Researcher: The target is RcdA, the regulator of CtrA degradation from Alphaproteobacteria.

Target sequence: MTRKEISENEPVDARFLNKSYQEAMALTQDVAHYFEEQYAQPHNYRSEAGDEIFYASESLRISSCLMHVMSWFLVQKGVAAGEITREEAGAPKMRLGAKKICLVDVDPTKGNLPTALMHFLEKSQNLYRQVARMDRMVYGEIEDMDTNPVHQLMDRIQKNDGLD

Starting minibinder sequence: MKFSPLDSDPTSIRELIEYLIEFSEEADDRVDNFPHYDPPDLIPDFITFLKRVLRAMAREKKK

Here is the predicted structure of the unmutated complex.
């Protein structure tokens, strides 16, 4: 199929990468500002004991999403700067991680969250999903265990329509 | 594991990557084990962490 699948996944345009990186930084700045405002007004997030715990848990999830996203972008910038080899960047630790933690849907039975926090959670998870797509494009990863040799990253977008 | 594993500010992209990976693993652990950790004081930690990351990445951008 491909000659050097692991080493040859460099199709991501540097300008596209930089634009997505700037969007991630802007979201991180907005989230940090929001947390600062909420800390200055503790009644906004401490109105109910259960809501306070739920607020903290989802705030951690937002932070985890953004940390993984920013780490991923930094790895790609490290490759472009010659600080990290493409082989190192493909190592599992360097790839986008913690999908099961980052992409947990909010559980409405645990309590109520401020509308702004819900928006930031949605934005963070959408950004995470966007980066997950880029990661698969860059590294040509085989996406399922249905085995093997016909997997093409772009061709897999329509896999559900062509049920095996 | 702690949120602040660095002894000093990162001086290279590689150090910053290692810093972020370690913090990501700590955050993942706290999400997984919540609410075992004490939740009421987490907001200052989130603010401090995000600000440190933003500051470090802004320095790398200038280079």
């Amino acid at each position: 199929m491909t000659r050097k699948e692991i080493s040859e996944n460099e199709p991501v345009d540097a300008r596209f990468l930089n634009k997505s990186y700037q969007e991630a930084m802007a979201l991180t700045q907005d989230v940090a500002h929001y947390f600062e405002e909420q800390y200055a007004q503790p009644h906004n997030y401490r109105s109910e004991a259960g809501d306070e715990i739920f607020y903290a848990s989802e705030s951690l999830r937002i932070s985890s999403c953004l940390m993984h996203v920013m780490s991923w972008f930094l790895v790609q910038k490290g490759v472009a700067a010659g600080e990290i080899t493409r082989e190192e960047a493909g190592a599992p630790k360097m790839r986008l991680g913690a999908k099961k933690i980052c992409l947990v849907d909010v559980d409405p039975t645990k309590g109520n969250l401020p509308t702004a926090l819900m928006h930031f959670l949605e934005k963070s998870q959408n950004l995470y999903r966007q980066v997950a797509r880029m990661d698969r494009m860059v590294y040509g990863e085989i996406e399922d265990m249905d085995t093997n040799p016909v997997h093409q990253l772009m061709d897999r977008i329509q896999k559900n329509d062509g049920l095996d | 594991m702690k949120f602040s594993p660095l002894d000093s500010d990162p001086t290279s992209i590689r150090e910053l990557i290692e810093y972020l990976i370690e913090f990501s693993e700590e955050a993942d652990d706290r999400v997984d084990n919540f609410p075992h950790y004490d939740p009421p004081d987490l907001i200052p930690d989130f603010i401090t962490f995000l600000k440190r990351v933003l500051r470090a990445m802004a320095r790398e951008k200038k280079k």

Modeller: Every structure and outcome here is a computed prediction, not an experimental measurement.

Researcher: What happens with alanine in place of the binder's Phe46 and glutamate in place of Ile47?

Modeller: The candidate comes out ahead in the prediction and becomes the baseline. Ala46 keeps the target's Phe35, adds Ser59 and Leu60, and makes a backbone hydrogen bond to Ser63. Its small size may let the second helix sit closer. Glu47 retains the target's Phe35 and Glu36, despite sharing the latter's charge. Neither mutation is tested alone.

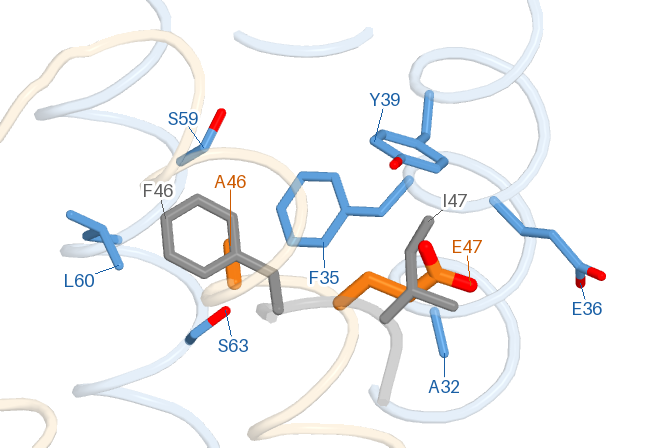
Phe46 to alanine and Ile47 to glutamate near target Phe35, Glu36 and Ser63, with old side chains gray, new ones orange and target residues blue. Each close-up shows one of several predicted models, with close polar atoms joined by dashes; the text counts only contacts that most of the models share.

Researcher: And glutamate in place of Ile13, asparagine in place of Asp28 and lysine in place of Leu42?

Modeller: It ranks far lower, with no reliable placement on the target. In the baseline, Ile13 rests against target Leu74, Gly78 and Glu83, Asp28 hydrogen-bonds to Ser64 and His68, and Leu42 covers Ala56 and Leu60. Putting charges on those hydrophobic patches may be costly.

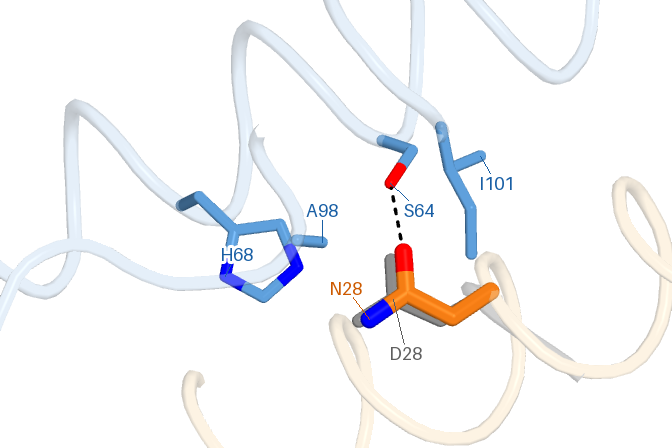
Asp28 to asparagine, with target Ser64, His68 and Ile101.

Researcher: What about valine in place of Leu16 and leucine in place of Lys51?

Modeller: That falls behind. Either residue at 16 only grazes target Leu74. Leu51 gives up lysine's salt bridge to target Glu36 and merely brushes Ala32, a plausible cost. The binder's Glu60 also loses its bridge to target Lys77.

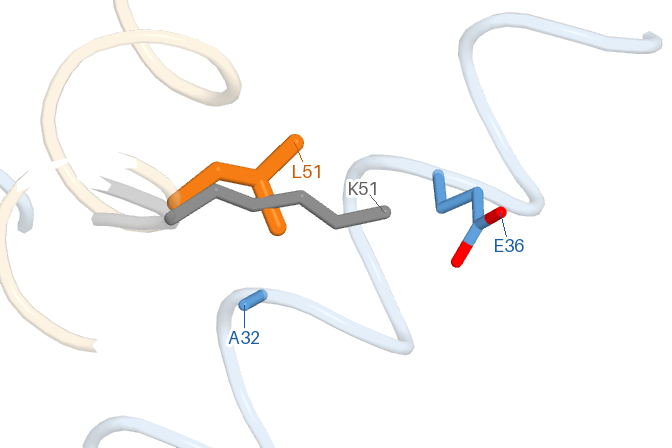
Lys51 to leucine, with target Ala32 and Glu36.

Researcher: Serine in place of Ile13, with phenylalanine back in place of Ala46?

Modeller: By the model, it is far less likely to bind, and its position is uncertain. Serine offers little to cover target Leu74, and the ring may crowd Ala46's spot near Ser63. The starting design accommodates Phe46, though, so losing Ile13 may matter more.

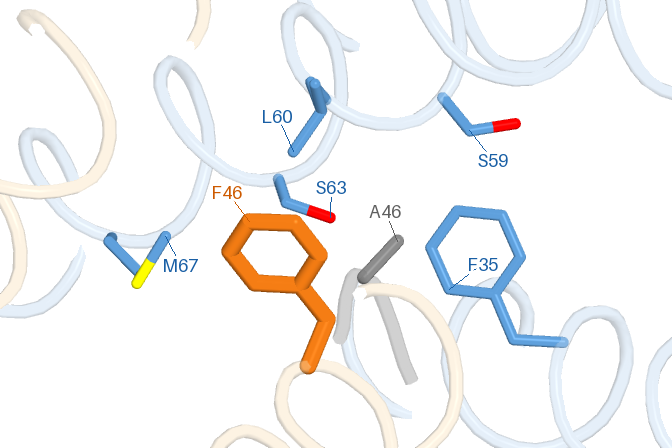
Ala46 to phenylalanine, with target Phe35, Ser59, Leu60 and Ser63.

Researcher: Isoleucine in place of Leu16, valine in place of Ile21 and serine in place of Asp32?

Modeller: This candidate ranks lower. Ile16 gains contact with target Leu74, but the shorter Val21 hardly reaches Lys93, where isoleucine packs. Position 32 only skims target Ile101 either way, and the binder's Asp28 stops packing against His68. The first helix may fit more loosely.

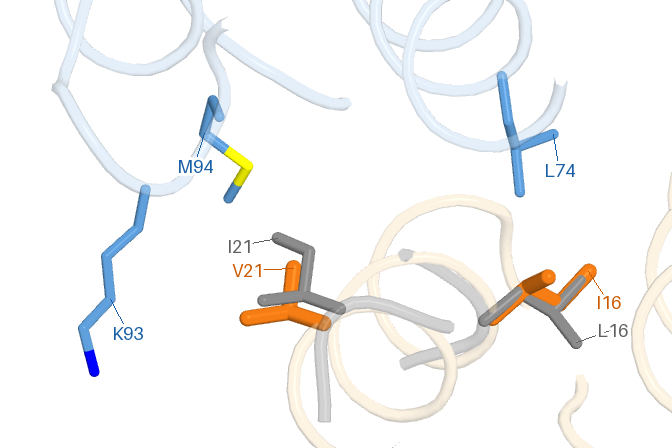
Ile21 to valine and Leu16 to isoleucine, with target Leu74, Lys93 and Met94.

Researcher: How about asparagine in place of Arg30, methionine in place of Pro44 and methionine in place of Phe49?

Modeller: It comes out behind. Met44 keeps proline's contact with target Tyr39, and Met49 keeps Met67. However, binder positions 30, 46 and 49 all draw away from target Leu60, suggesting that this hydrophobic side chain benefits from being covered.

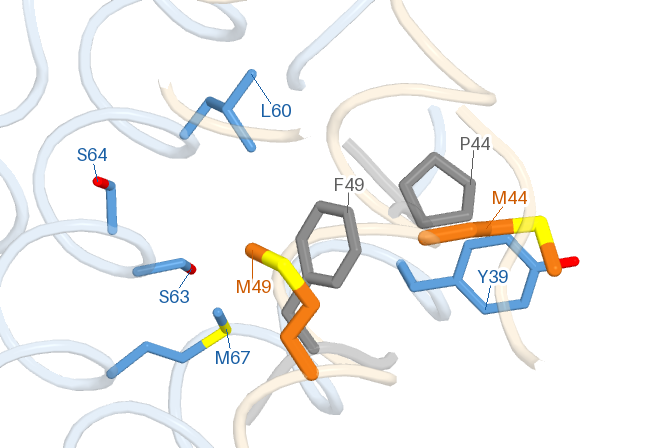
Phe49 and Pro44 to methionine, with target Tyr39, Leu60 and Met67.

Researcher: Lysine in place of Ile17, alanine in place of Ser24 and methionine in place of Leu54?

Modeller: The prediction puts it far behind, without a dependable pose. Baseline Ser24 meets target Met67 and His68, and Leu54 meets Thr28 and Gln29. Ile17 nestles among target Leu74, Val75, Ile84 and Met94, a greasy setting that makes the charged lysine my main suspect.

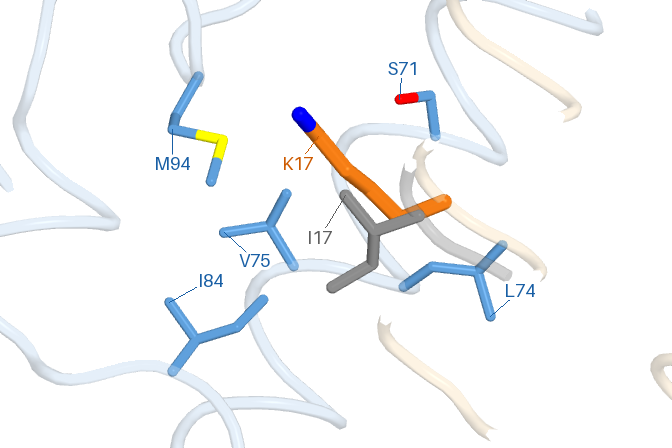
Ile17 to lysine, with target Leu74, Val75, Ile84 and Met94.

Researcher: Valine in place of Leu16, lysine in place of Pro39 and glutamate in place of Pro44?

Modeller: It ranks lower. Val16 now packs against target Leu74, Glu44 keeps Tyr39, and Lys39 trades proline's Ile53 contact for a salt bridge to Glu52. The binder's Glu60 loses target Lys77. With such mixed changes, the contacts give no clear explanation.

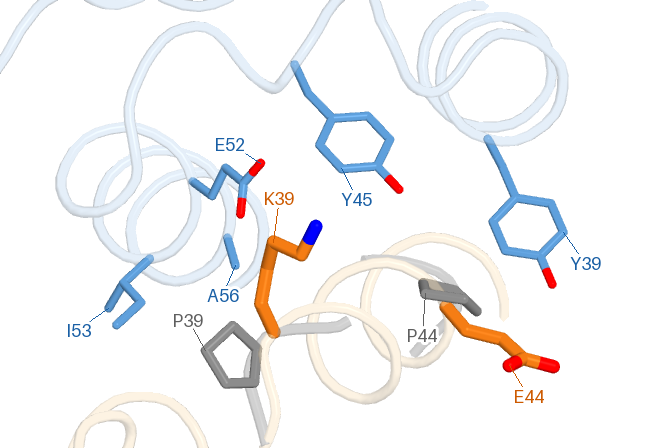
Pro39 to lysine and Pro44 to glutamate, with target Tyr39, Glu52 and Ile53.

Researcher: Leucine in place of Asp28, glycine in place of Pro40 and aspartate in place of Glu47?

Modeller: Binding becomes far less likely by the model, which finds no convincing arrangement. Leucine cannot make Asp28's hydrogen bonds to target Ser64 and His68. Pro40 only grazes target Glu52, but glycine may loosen the helix, while Asp47 keeps the charge that sits near target Glu36. Any could contribute.

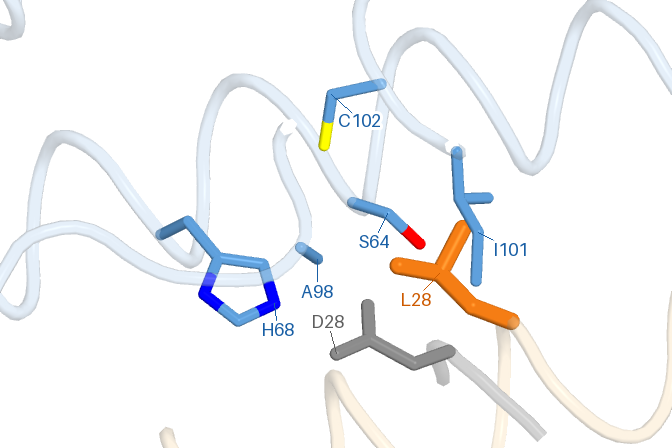
Asp28 to leucine, with target Ser64, His68 and Ile101.

Researcher: Histidine in place of Leu20, glutamate in place of Ile43 and isoleucine in place of Glu47?

Modeller: This ranks far lower and has no trustworthy pose. Baseline Leu20 lies against target Ser71, and Ile43 against Tyr45, Tyr55 and Ala56. Both become more polar, while Ile47 removes a like charge beside target Glu36. This candidate cannot separate the effects.

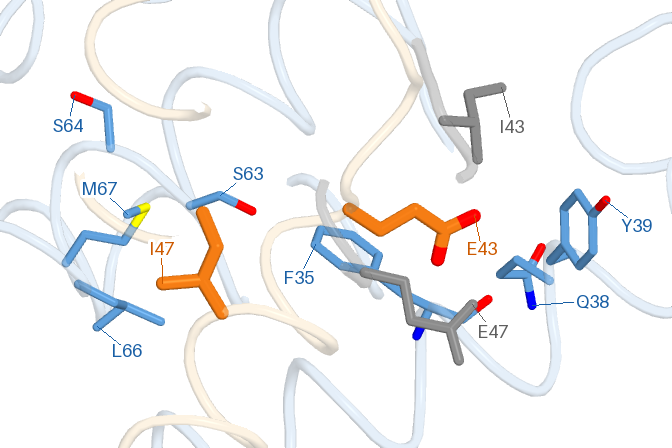
Ile43 to glutamate and Glu47 to isoleucine, laid onto the baseline's pose, with target Phe35, Gln38 and Tyr39.

Researcher: Leucine in place of Phe23, threonine in place of Ser24 and glutamate in place of Ile43?

Modeller: It ranks higher, and all three mutations enter the baseline. Leu23 keeps target Met67, and Thr24 keeps Met67 and His68, perhaps fitting more snugly with its extra methyl. Glu43 gives up isoleucine's packing and just brushes target Tyr39. The contacts don't explain the gain, but glutamate is evidently tolerated there.

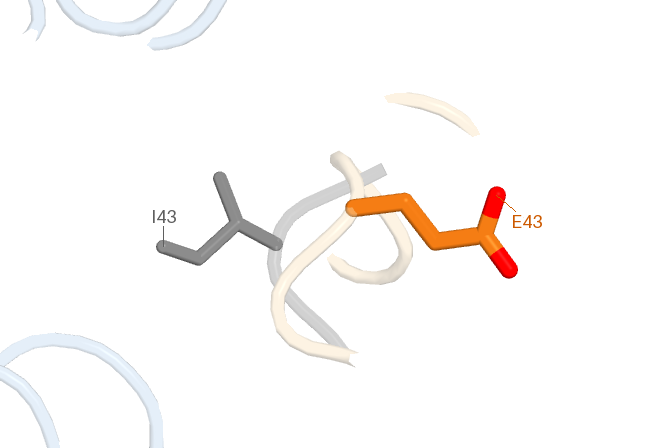
Ile43 to glutamate, with the old binder laid onto the new pose and no target residue close enough to draw.

Researcher: Arginine in place of Pro40, isoleucine in place of Glu47 and phenylalanine in place of Met57?

Modeller: The candidate comes out far ahead and is the new baseline. Position 40 has no lasting target contact either way. Ile47 keeps target Phe35, Glu36 and Tyr39 without glutamate's repulsion. Phe57 occupies methionine's site among target Tyr21, Met25, Met70 and Leu74, which a ring may fill better. The binder's Glu60 also regains its bridge to target Lys77. No single mutation can take the credit.

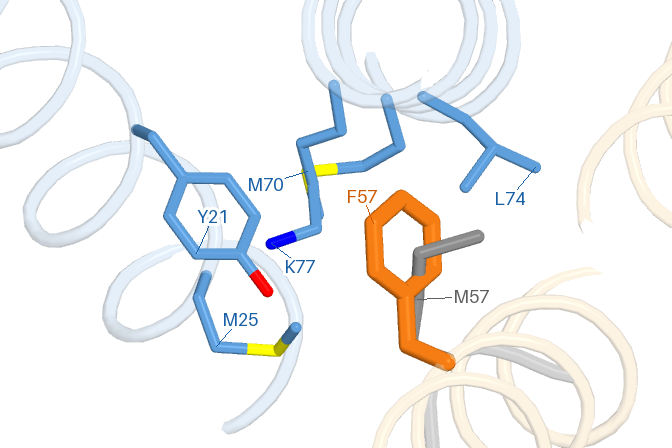
Met57 to phenylalanine, with target Tyr21, Met25, Met70 and Leu74.

Researcher: Histidine in place of Leu20, valine in place of Leu42 and serine in place of Phe49?

Modeller: It drops far behind. His20 keeps target Leu74 but loses Ser71, Val42 keeps Leu60 but loses Ala56, and Ser49 keeps Met67 but loses Leu60. Smaller or more polar side chains probably weaken the packing along both helices.

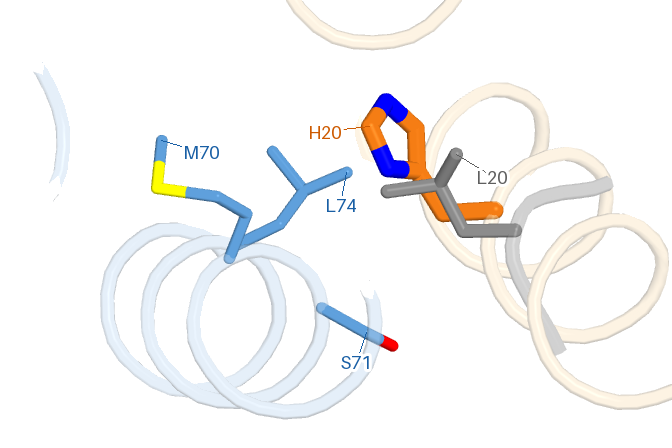
Leu20 to histidine, with target Met70, Ser71 and Leu74.

Researcher: Proline in place of Ser8, glutamine in place of Glu26 and valine in place of Leu42?

Modeller: The model rates it less likely to bind. Positions 8 and 26 make no consistent target contact, and Val42 keeps both Ala56 and Leu60 this time. The binder's Val31 loses target Arg61, but the cause is unclear.

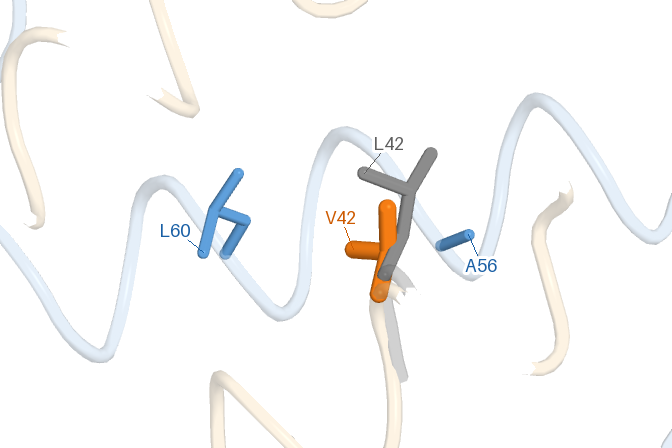
Leu42 to valine, with target Ala56 and Leu60.

Researcher: Histidine in place of Leu20, with glycine in place of Pro44?

Modeller: That ranks far lower. His20 again loses target Ser71, and Gly44 scarcely reaches Tyr39, where proline packs. The binder's Arg40 gains a hydrogen bond to that tyrosine's backbone, apparently too little to compensate.

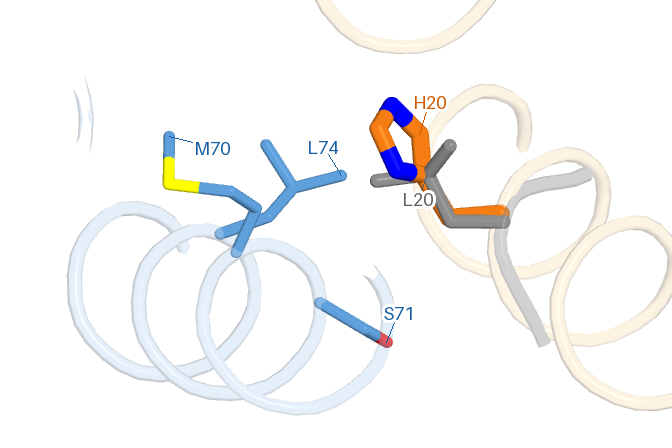
Leu20 to histidine, with target Met70, Ser71 and Leu74.

Researcher: Histidine in place of Leu20, isoleucine in place of Leu54 and glutamate in place of Lys61?

Modeller: It comes out far behind. Ile54 preserves contact with target Thr28 and Gln29, and the previously unengaged position 61 gains a hydrogen bond to Tyr21 and a salt bridge to Lys77. His20 still misses target Ser71. Every candidate carrying it ranks far lower, suggesting that a polar ring suits this site poorly.

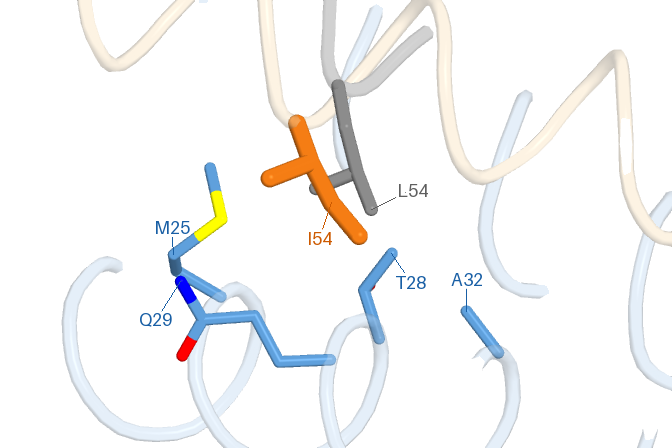
Leu54 to isoleucine, with target Met25, Thr28 and Gln29.

Researcher: Which design is best overall?

Modeller: The baseline with Leu23, Thr24, Arg40, Glu43, Ala46 and Phe57, and isoleucine restored at 47. It ranks far above the start, with a confidently predicted interface.

Final sequence: MKFSPLDSDPTSIRELIEYLIELTEEADDRVDNFPHYDPRDLEPDAITFLKRVLRAFAREKKK

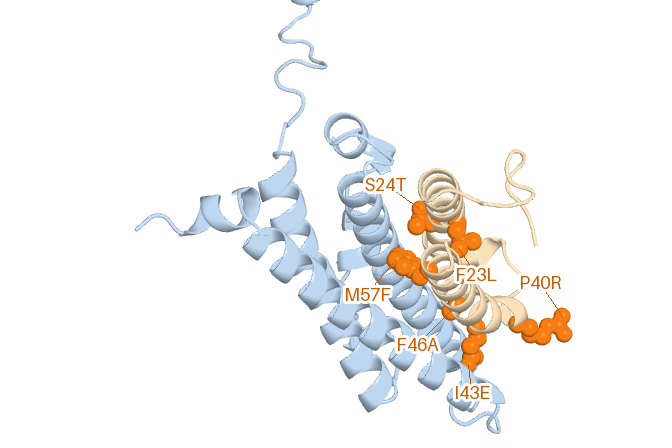
The final complex, target pale blue and binder pale orange, with side chains that differ from the start as orange spheres.

Researcher: What does this target want from a binder?

Modeller: The predictions favor hydrophobic packing from both helices: Ile13, Ile17 and Leu20 around target Leu74, Leu42 and Phe49 over Leu60, and Phe57 beside Tyr21 and Met70. Near target Phe35, they favor a small residue at 46 and an uncharged, hydrophobic one at 47. The favored polar anchors are Asp28 to target Ser64 and His68, Lys51 to Glu36, and Glu60 to Lys77, with Arg14 to Glu88 present but untested.

Although the mutations always come in groups, the predictions argue against histidine at 20, polar or charged residues at 13 and 17, replacing Asp28, and trimming the side chains that cover target Leu60.